User: The target is a bacterial bifunctional deaminase-reductase C-terminal domain-containing protein from Bacteroidota.

Target sequence: MAERKLILYVSMSLDGYLATEDDDLSWLDIVERDGEDYGYARVMDGVDTYLVGRRTYEKVLDMVGHLPQAEKMECYVITRQELLPEKNIIFYNDDIEHLIQELKGEEGKNIICDGGAEIVQLLMRHGLIDEYIISIIPTLLGNGKRLFKGEVMPQDVALIDTTTFESGLVQLHYIKVEGAL

Starting minibinder: SIEEEIRRVYEAAREKESPEDTVKTLLKRFRGRASEIRAFLKRNDPELFRVLKRMELYMALQGIFFR

A model of the two together, with the target as the first chain:
């Protein structure tokens, strides 16, 4: 059984932003192509656990009315609030490093995280992300919410794949280099 | 049938809610049935089908997918 991996799967503008300051996502429209999911379904076939920050969770609720991943897998919403669990949703308000280490020590498929930026920074501060699948959107936002915030543990990554799409989206797949630090 | 239930909720919501809110209502009411909702909207309401596709794009690129 392969060791469970924590996968960051997310998009950013060419200049490094995941969203505008007001969380508008319409800048993603330039890469809309009929029938194209940019490999998401295949990545999800290898995953049984979803990790998300509270703000992103709330955005999904506002957009969709529920958390779709909870219909298919266990979901951890990282929050400081003590909330009652829901079907397949655990509101986790404790040490995220402990949570991830526990999950990686269990039998199962991989763990996926899509952000937001605060959770990404937290995971990177502890060196917890094993794989980075980053979709670069062919636009310069100029400002907004950065995907990668400073003050994280430095680490090298190794490129294992690059996919270019007709839309101009470039998807990068990096893995963490063990022992590089 | 699930299609008949989808149609009834759709017809009630479409008259009273925005396109985005109508798609949200369908997705919330029929959790786990995104493929049936997609097929229904593709056949019956191209405007809402376009709204759904845009929501799916945003979620796929933000790591959220409900196919």
């Amino acid at each position: 059984m392969a060791e469970r991996k924590l996968i960051l799967y997310v998009s950013m503008s060419l200049d490094g932003y995941l969203a505008t300051e007001d969380d508008d996502l319409s800048w993603l429209d330039i890469v809309e192509r009929d029938g194209e999911d940019y490999g998401y379904a295949r990545v999800m076939d290898g995953v049984d656990t979803y990790l998300v920050g509270r703000r992103t969770y709330e955005k999904v609720l506002d957009m969709v009315g529920h958390l779709p991943q909870a219909e298919k897998m266990e979901c951890y919403v990282i929050t400081r609030q003590e909330l009652l669990p829901e079907k397949n949703i655990i509101f986790y308000n404790d040490d995220i490093e402990h949570l991830i280490q526990e999950l990686k020590g269990e039998e199962g498929k991989n763990i996926i995280c899509d952000g937001g930026a605060e959770i990404v920074q937290l995971l990177m501060r502890h060196g917890l992300i094993d794989e980075y699948i980053i979709s670069i959107i062919p636009t310069l936002l100029g400002n907004g919410k950065r995907l990668f915030k400073g003050e994280v543990m430095p680490q090298d990554v190794a490129l294992i794949d690059t996919t270019t799409f007709e839309s101009g989206l470039v998807q990068l797949h990096y893995i963490k280099v063990e022992g590089a630090l | 049938s699930i299609e008949e239930e989808i149609r009834r909720v759709y017809e009630a919501a479409r008259e009273k809610e925005s396109p985005e809110d109508t798609v949200k209502t369908l997705l919330k009411r029929f959790r786990g049935r995104a493929s049936e909702i997609r097929a229904f909207l593709k056949r019956n309401d191209p405007e809402l089908f376009r709204v759904l596709k845009r929501m799916e794009l945003y979620m796929a690129l933000q790591g959220i997918f409900f196919r």

Advisor: Every structure and outcome here is a computed best guess, not a measurement.

User: How does a candidate with valine in place of the binder's Ile64 and methionine in place of Phe66 fare?

Advisor: About equally, by prediction, so the start remains the current lead. Ile64 only grazes target Thr56 and Asp114, whereas valine rests against Tyr50, Val60 and Gln69 and hydrogen-bonds to Asp114 through its backbone. The extra contacts bring no evident gain. Neither residue at binder position 66 makes steady contact.

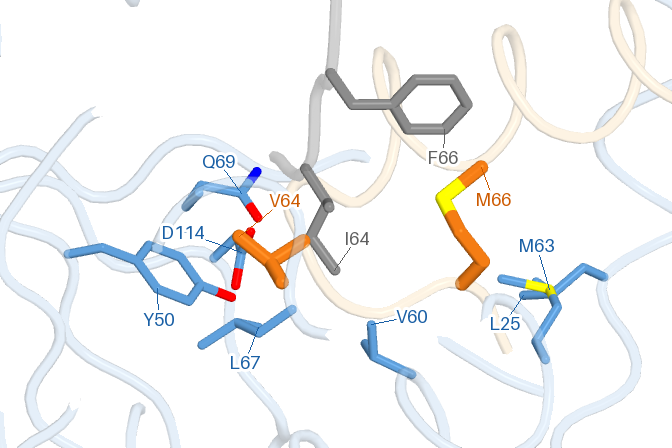
Valine and methionine (orange) replace Ile64 and Phe66 (gray), with target Tyr50, Val60, Gln69 and Asp114 (blue). Each close-up shows one of several predicted models, with close polar atoms joined by dashes; only those that persist from model to model count as bonds in the text.

User: With isoleucine in place of Lys24, arginine in place of Ala60 and lysine in place of Leu61, does the binder hold on as well?

Advisor: No, far less well in the prediction, with no reliable placement. Originally, Lys24 hydrogen-bonds to target Asp62's backbone, Ala60 touches target Tyr40, and Leu61 meets target Leu28 and Tyr38. Burying charges among those hydrophobic side chains may be costly, but no change is isolated.

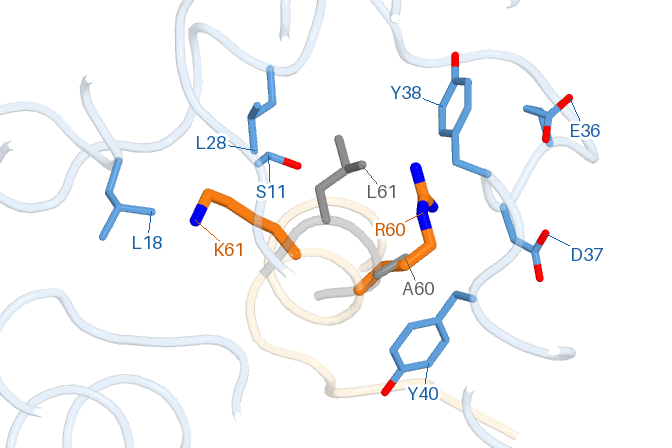
Lysine and arginine replace Leu61 and Ala60, with target Leu28, Tyr38 and Tyr40.

User: Would it bind better or worse with asparagine in place of Arg31, leucine in place of Ala60 and glutamate in place of Gly63?

Advisor: Worse, as modelled. Arg31 normally lies against target His66 and Glu71, and Ala60 against target Tyr40, while Gly63 has no steady partner. The candidate's placement is uncertain, so contacts cannot identify the cause.

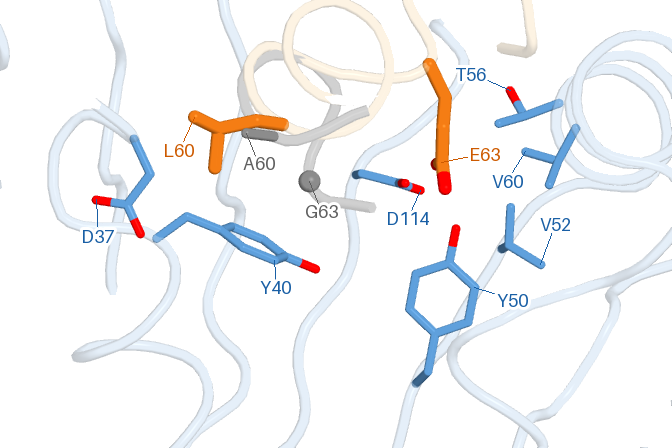
Glutamate and leucine replace Gly63 and Ala60, overlaid on the earlier pose, with target Asp37, Tyr40 and Asp114.

User: Say whether arginine in place of Lys28 with glutamate in place of Tyr58 hurts or helps.

Advisor: It hurts predicted binding and leaves the docking unresolved. Lys28 touches target Gly65, while Tyr58 covers target Leu25 and Leu28 and hydrogen-bonds to Asp29. Glutamate plausibly suits neither the leucines nor the acid, though arginine may contribute.

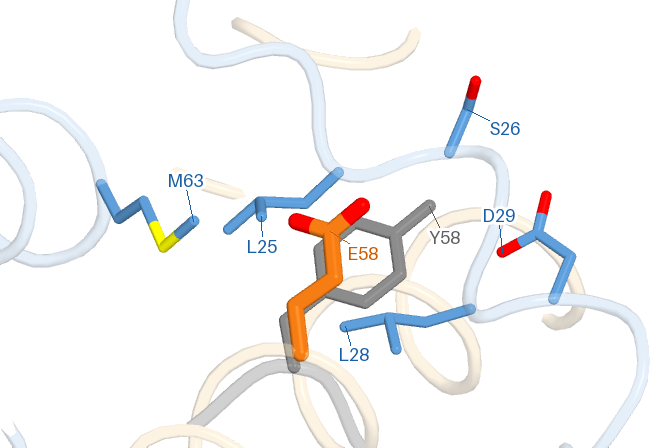
Glutamate replaces Tyr58, with target Leu25, Leu28 and Asp29.

User: Is a candidate with isoleucine in place of Phe66 predicted to be the better binder?

Advisor: No, predicted comparable, so it is not kept. Isoleucine reaches target Val64 where phenylalanine has no steady contact, apparently adding little.

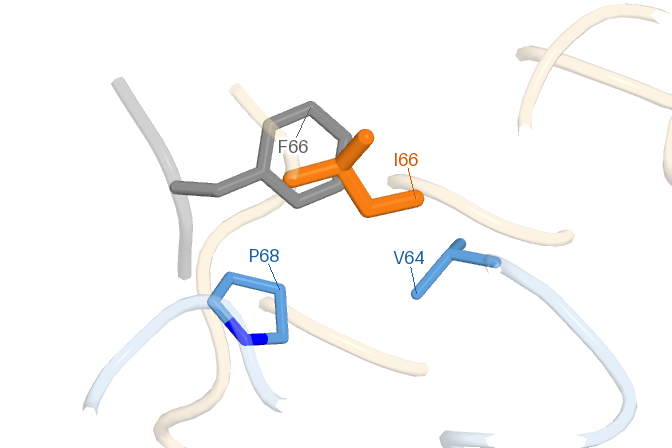
Isoleucine replaces Phe66, with target Val64 and Pro68.

User: How does arginine in place of Leu57 fare?

Advisor: It is predicted to fare worse, without a dependable pose. Leu57, on the binder's fourth helix, nestles against target Leu28 and Glu32. Its nonpolar packing probably matters more than any attraction arginine offers that glutamate.

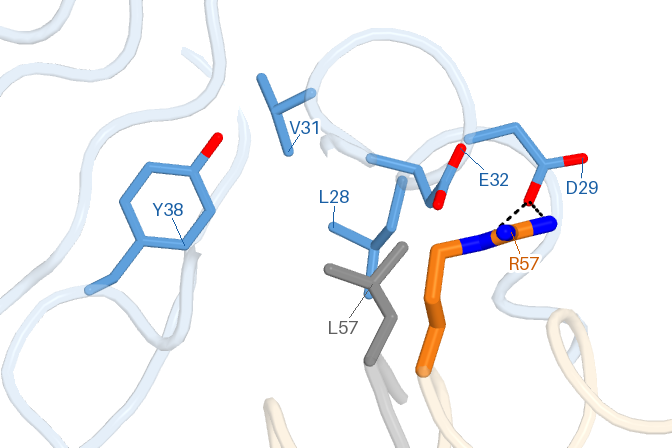
Arginine replaces Leu57, with target Leu28 and Glu32.

User: With methionine in place of Lys24 and valine in place of Arg31, does it still hold on as well?

Advisor: No, its predicted hold is weaker and its position unclear. Methionine cannot reproduce lysine's hydrogen bond to target Asp62, and valine may be too short for arginine's target partners, His66 and Glu71. Either could matter.

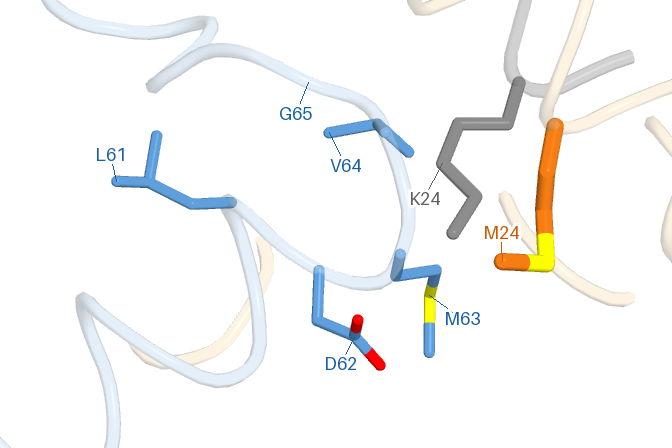
Methionine replaces Lys24, with target Asp62 and Met63.

User: Would it bind better or worse with just leucine in place of Ala60?

Advisor: Far better, by prediction, and this becomes the current lead. Leucine keeps alanine's contact with target Tyr40 and adds Asp37, probably filling spare room. The pose shifts: binder Lys24 trades its hydrogen bond to target Asp62 for a salt bridge and leaves target Val64 and Gly65, while binder Lys28 bonds to Asp62's backbone. The earlier setback involving this leucine therefore likely reflects its companion changes.

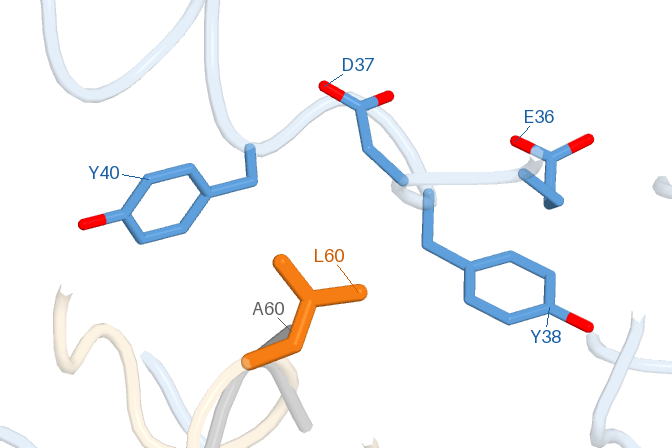
Leucine replaces Ala60, with target Asp37 and Tyr40.

User: Say whether phenylalanine in place of both Arg31 and Tyr58 hurts or helps.

Advisor: It is predicted to hurt. Phe31 touches target His66 and Glu71 but loses arginine's salt bridge to Glu71. Phe58 keeps tyrosine's partners, and binder Ile64 leaves target Tyr50. The missing bridge is a plausible but unisolated cause.

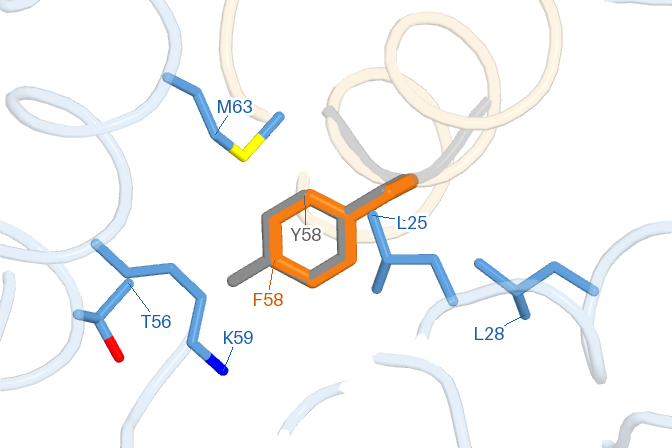
Phenylalanine replaces Tyr58, with target Leu25, Leu28 and Met63.

User: Is a candidate with isoleucine in place of Leu60 and phenylalanine in place of Gly63 predicted to be better?

Advisor: No, predicted far worse. Isoleucine retains target Asp37 and Tyr40, while Phe63 exchanges glycine's backbone hydrogen bond to target Gln69 for contact with Leu25. Contacts along the binder's helices rearrange too. The loop may need glycine's smallness and flexibility, though isoleucine's branching could also matter.

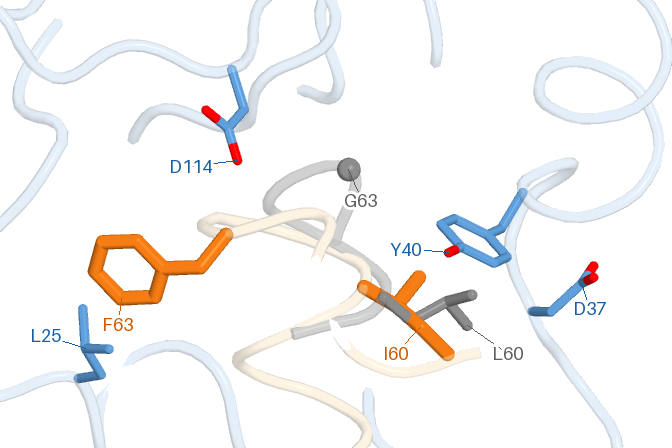
Phenylalanine and isoleucine replace Gly63 and Leu60, the old binder overlaid on the new pose, with target Leu25, Asp37 and Tyr40.

User: How does tyrosine in place of Lys24 with proline in place of Gln62 fare?

Advisor: Far worse, as computed, with no trustworthy docking. Tyrosine cannot form lysine's salt bridge with target Asp62. Proline removes the side chain that hydrogen-bonds to target Asp114's backbone and may distort the end of the binder's fourth helix. Their effects cannot be separated.

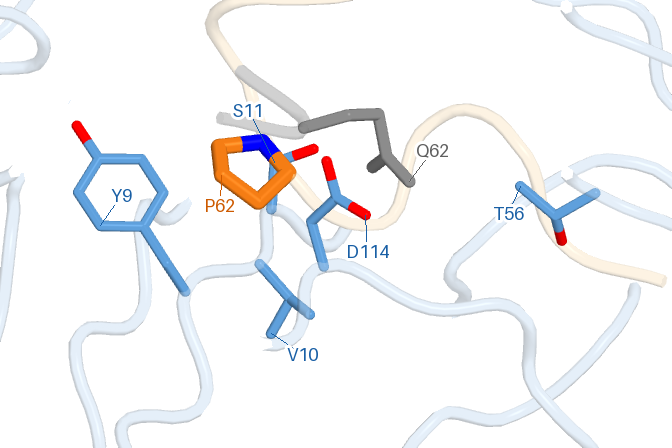
Proline replaces Gln62, with target Ser11, Thr56 and Asp114.

User: With tryptophan in place of Phe66, does it hold on as well?

Advisor: Yes, about as well by prediction, and the current lead stays. Phenylalanine now touches target Val64 and Pro68; tryptophan keeps only Val64, and binder Ile64 loses target Tyr50. The larger ring seems merely tolerated.

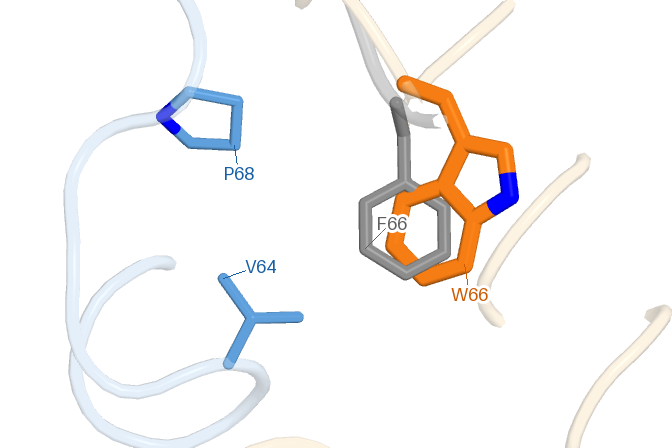
Tryptophan replaces Phe66, with target Val64 and Pro68.

User: Would it bind better or worse with lysine in place of Gln62 and glutamate in place of Phe65?

Advisor: Better, as modelled, so both join the current lead. Lys62 stays against target Asp114 without glutamine's hydrogen bond. Glu65 still touches target Tyr40 but loses Lys72 and backbone bonds to Tyr40 and Gln69, while binder Ile64 gains target Gln69. These contacts hardly explain the gain, though complementary charges near Asp114 and Lys72 might.

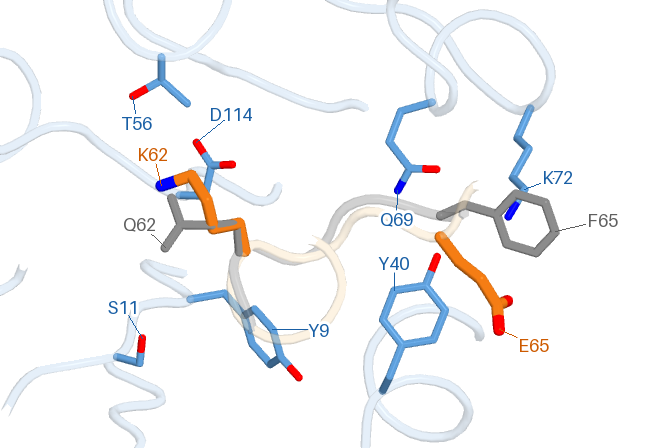
Glutamate and lysine replace Phe65 and Gln62, with target Tyr40, Lys72 and Asp114.

User: Say whether glutamate in place of Ala12 hurts or helps.

Advisor: Neither, by prediction, so alanine stays. This position on the binder's first helix makes no lasting target contact with either residue.

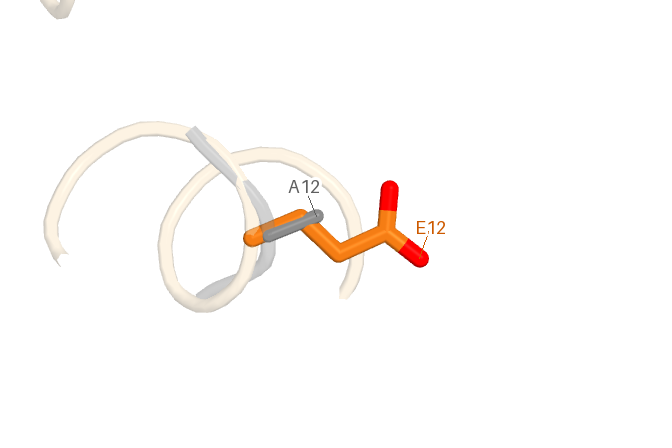
Glutamate replaces Ala12, with no target residue nearby.

User: Is serine in place of Lys62 predicted to make a better binder?

Advisor: No, predicted comparable, so lysine stays. Serine loses target Asp114, and binder Ile64 loses target Gln69. New backbone hydrogen bonds may compensate, from Ser62 to target Tyr50 and from binder Glu65 to target Tyr40 and Lys72. Positive charge here seems dispensable.

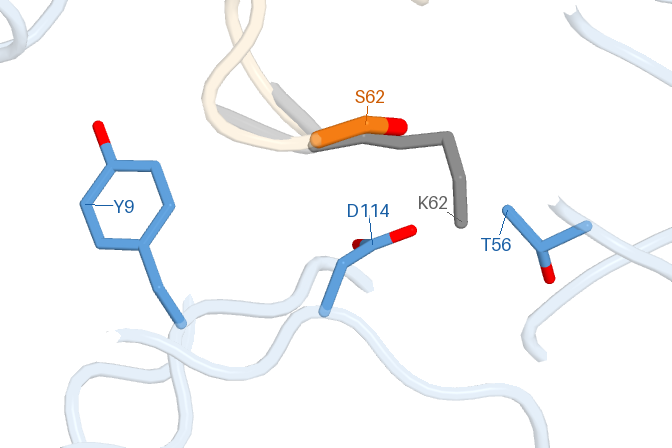
Serine replaces Lys62, with target Tyr9, Thr56 and Asp114.

User: How does methionine in place of Tyr58 fare?

Advisor: It is predicted to fare far worse. Both residues touch target Leu25, Leu28 and Met63, so the partners don't explain it. A broad, rigid ring perhaps fills this hydrophobic patch better than a flexible chain.

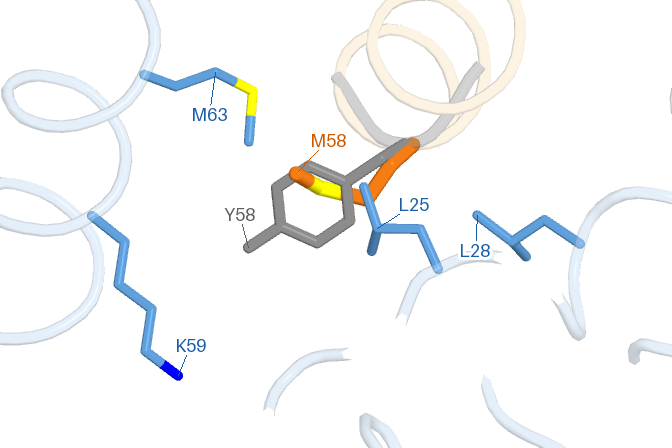
Methionine replaces Tyr58, with target Leu25, Leu28 and Met63.

User: With arginine in place of Lys28, proline in place of Arg31 and phenylalanine in place of Met59, does it hold on as well?

Advisor: No, it is expected to hold less well. Arg28 keeps the hydrogen bond to target Asp62 but packs less, and Phe59 retains target Val60, Met63 and Val64. Pro31 only brushes target His66 and loses the Glu71 salt bridge, again suggesting, without proving, that Arg31 matters.

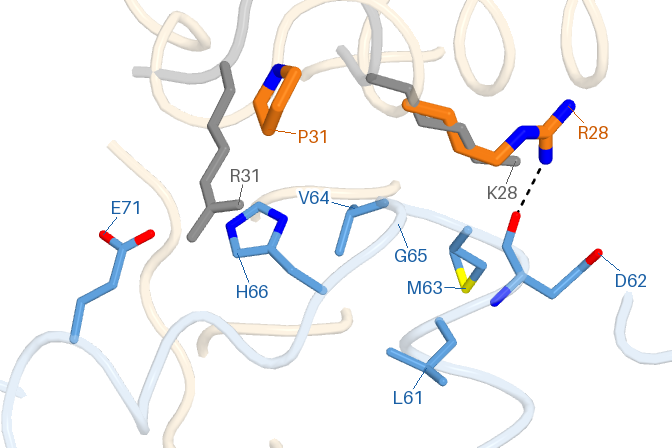
Arginine and proline replace Lys28 and Arg31, with target Asp62, His66 and Glu71.

User: Would it bind better or worse with leucine in place of Met59, phenylalanine in place of Leu61 and isoleucine in place of Phe66?

Advisor: Better, by prediction, making this the current lead. Where Leu61 touches target Ser11 and Tyr38, phenylalanine also reaches Leu28, Val31, Ser135, Ile137 and Leu169. Leu59 and Ile66 both lose target Val64, while the binder's backbone gains hydrogen bonds to target Tyr40 and Tyr50. Filling a largely hydrophobic pocket is a plausible explanation, but the three changes share the credit.

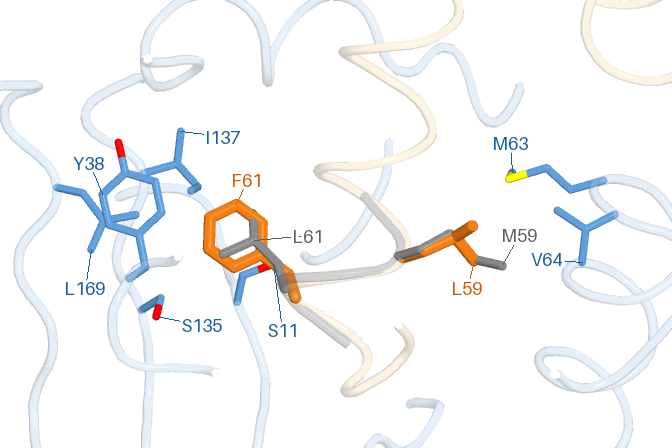
Phenylalanine and leucine replace Leu61 and Met59, with target Tyr38, Met63, Ile137 and Leu169.

User: Which design is best overall?

Advisor: That candidate, predicted to bind far better than the start. It carries Leu59, Leu60, Phe61, Lys62, Glu65 and Ile66, and its interface is confidently modelled.

Final sequence: SIEEEIRRVYEAAREKESPEDTVKTLLKRFRGRASEIRAFLKRNDPELFRVLKRMELYLLFKGIEIR

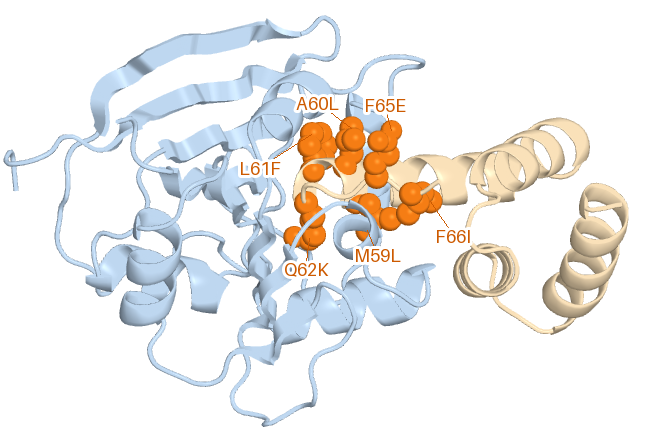
The final complex, with the target pale blue, the binder pale orange and changed side chains as orange spheres.

User: What does this target want from a binder?

Advisor: The predictions favor hydrophobic side chains along the binder's fourth helix: Leu57 against target Leu28, Tyr58 over target Leu25, Leu28 and Met63, and Leu60 against target Asp37 and Tyr40. Leu60 is the only gain traced to a single change. Phe61, in the pocket around target Tyr38 and Ile137, is favored together with binder Leu59 and Ile66.

They also favor keeping the binder's positive Lys24 and Lys28 beside target Asp62, its Arg31 beside target Glu71, and its small Gly63, although that evidence comes from combined changes. Binder Lys62 and Glu65 help as a pair, with serine serving about equally at 62, while positions 12, 64 and 66 tolerate the replacements tried.

The predictions argue against arginine at binder position 57 and losing the ring at 58 and, less certainly, against charges at 60 and 61, proline at 62 and bulk at 63.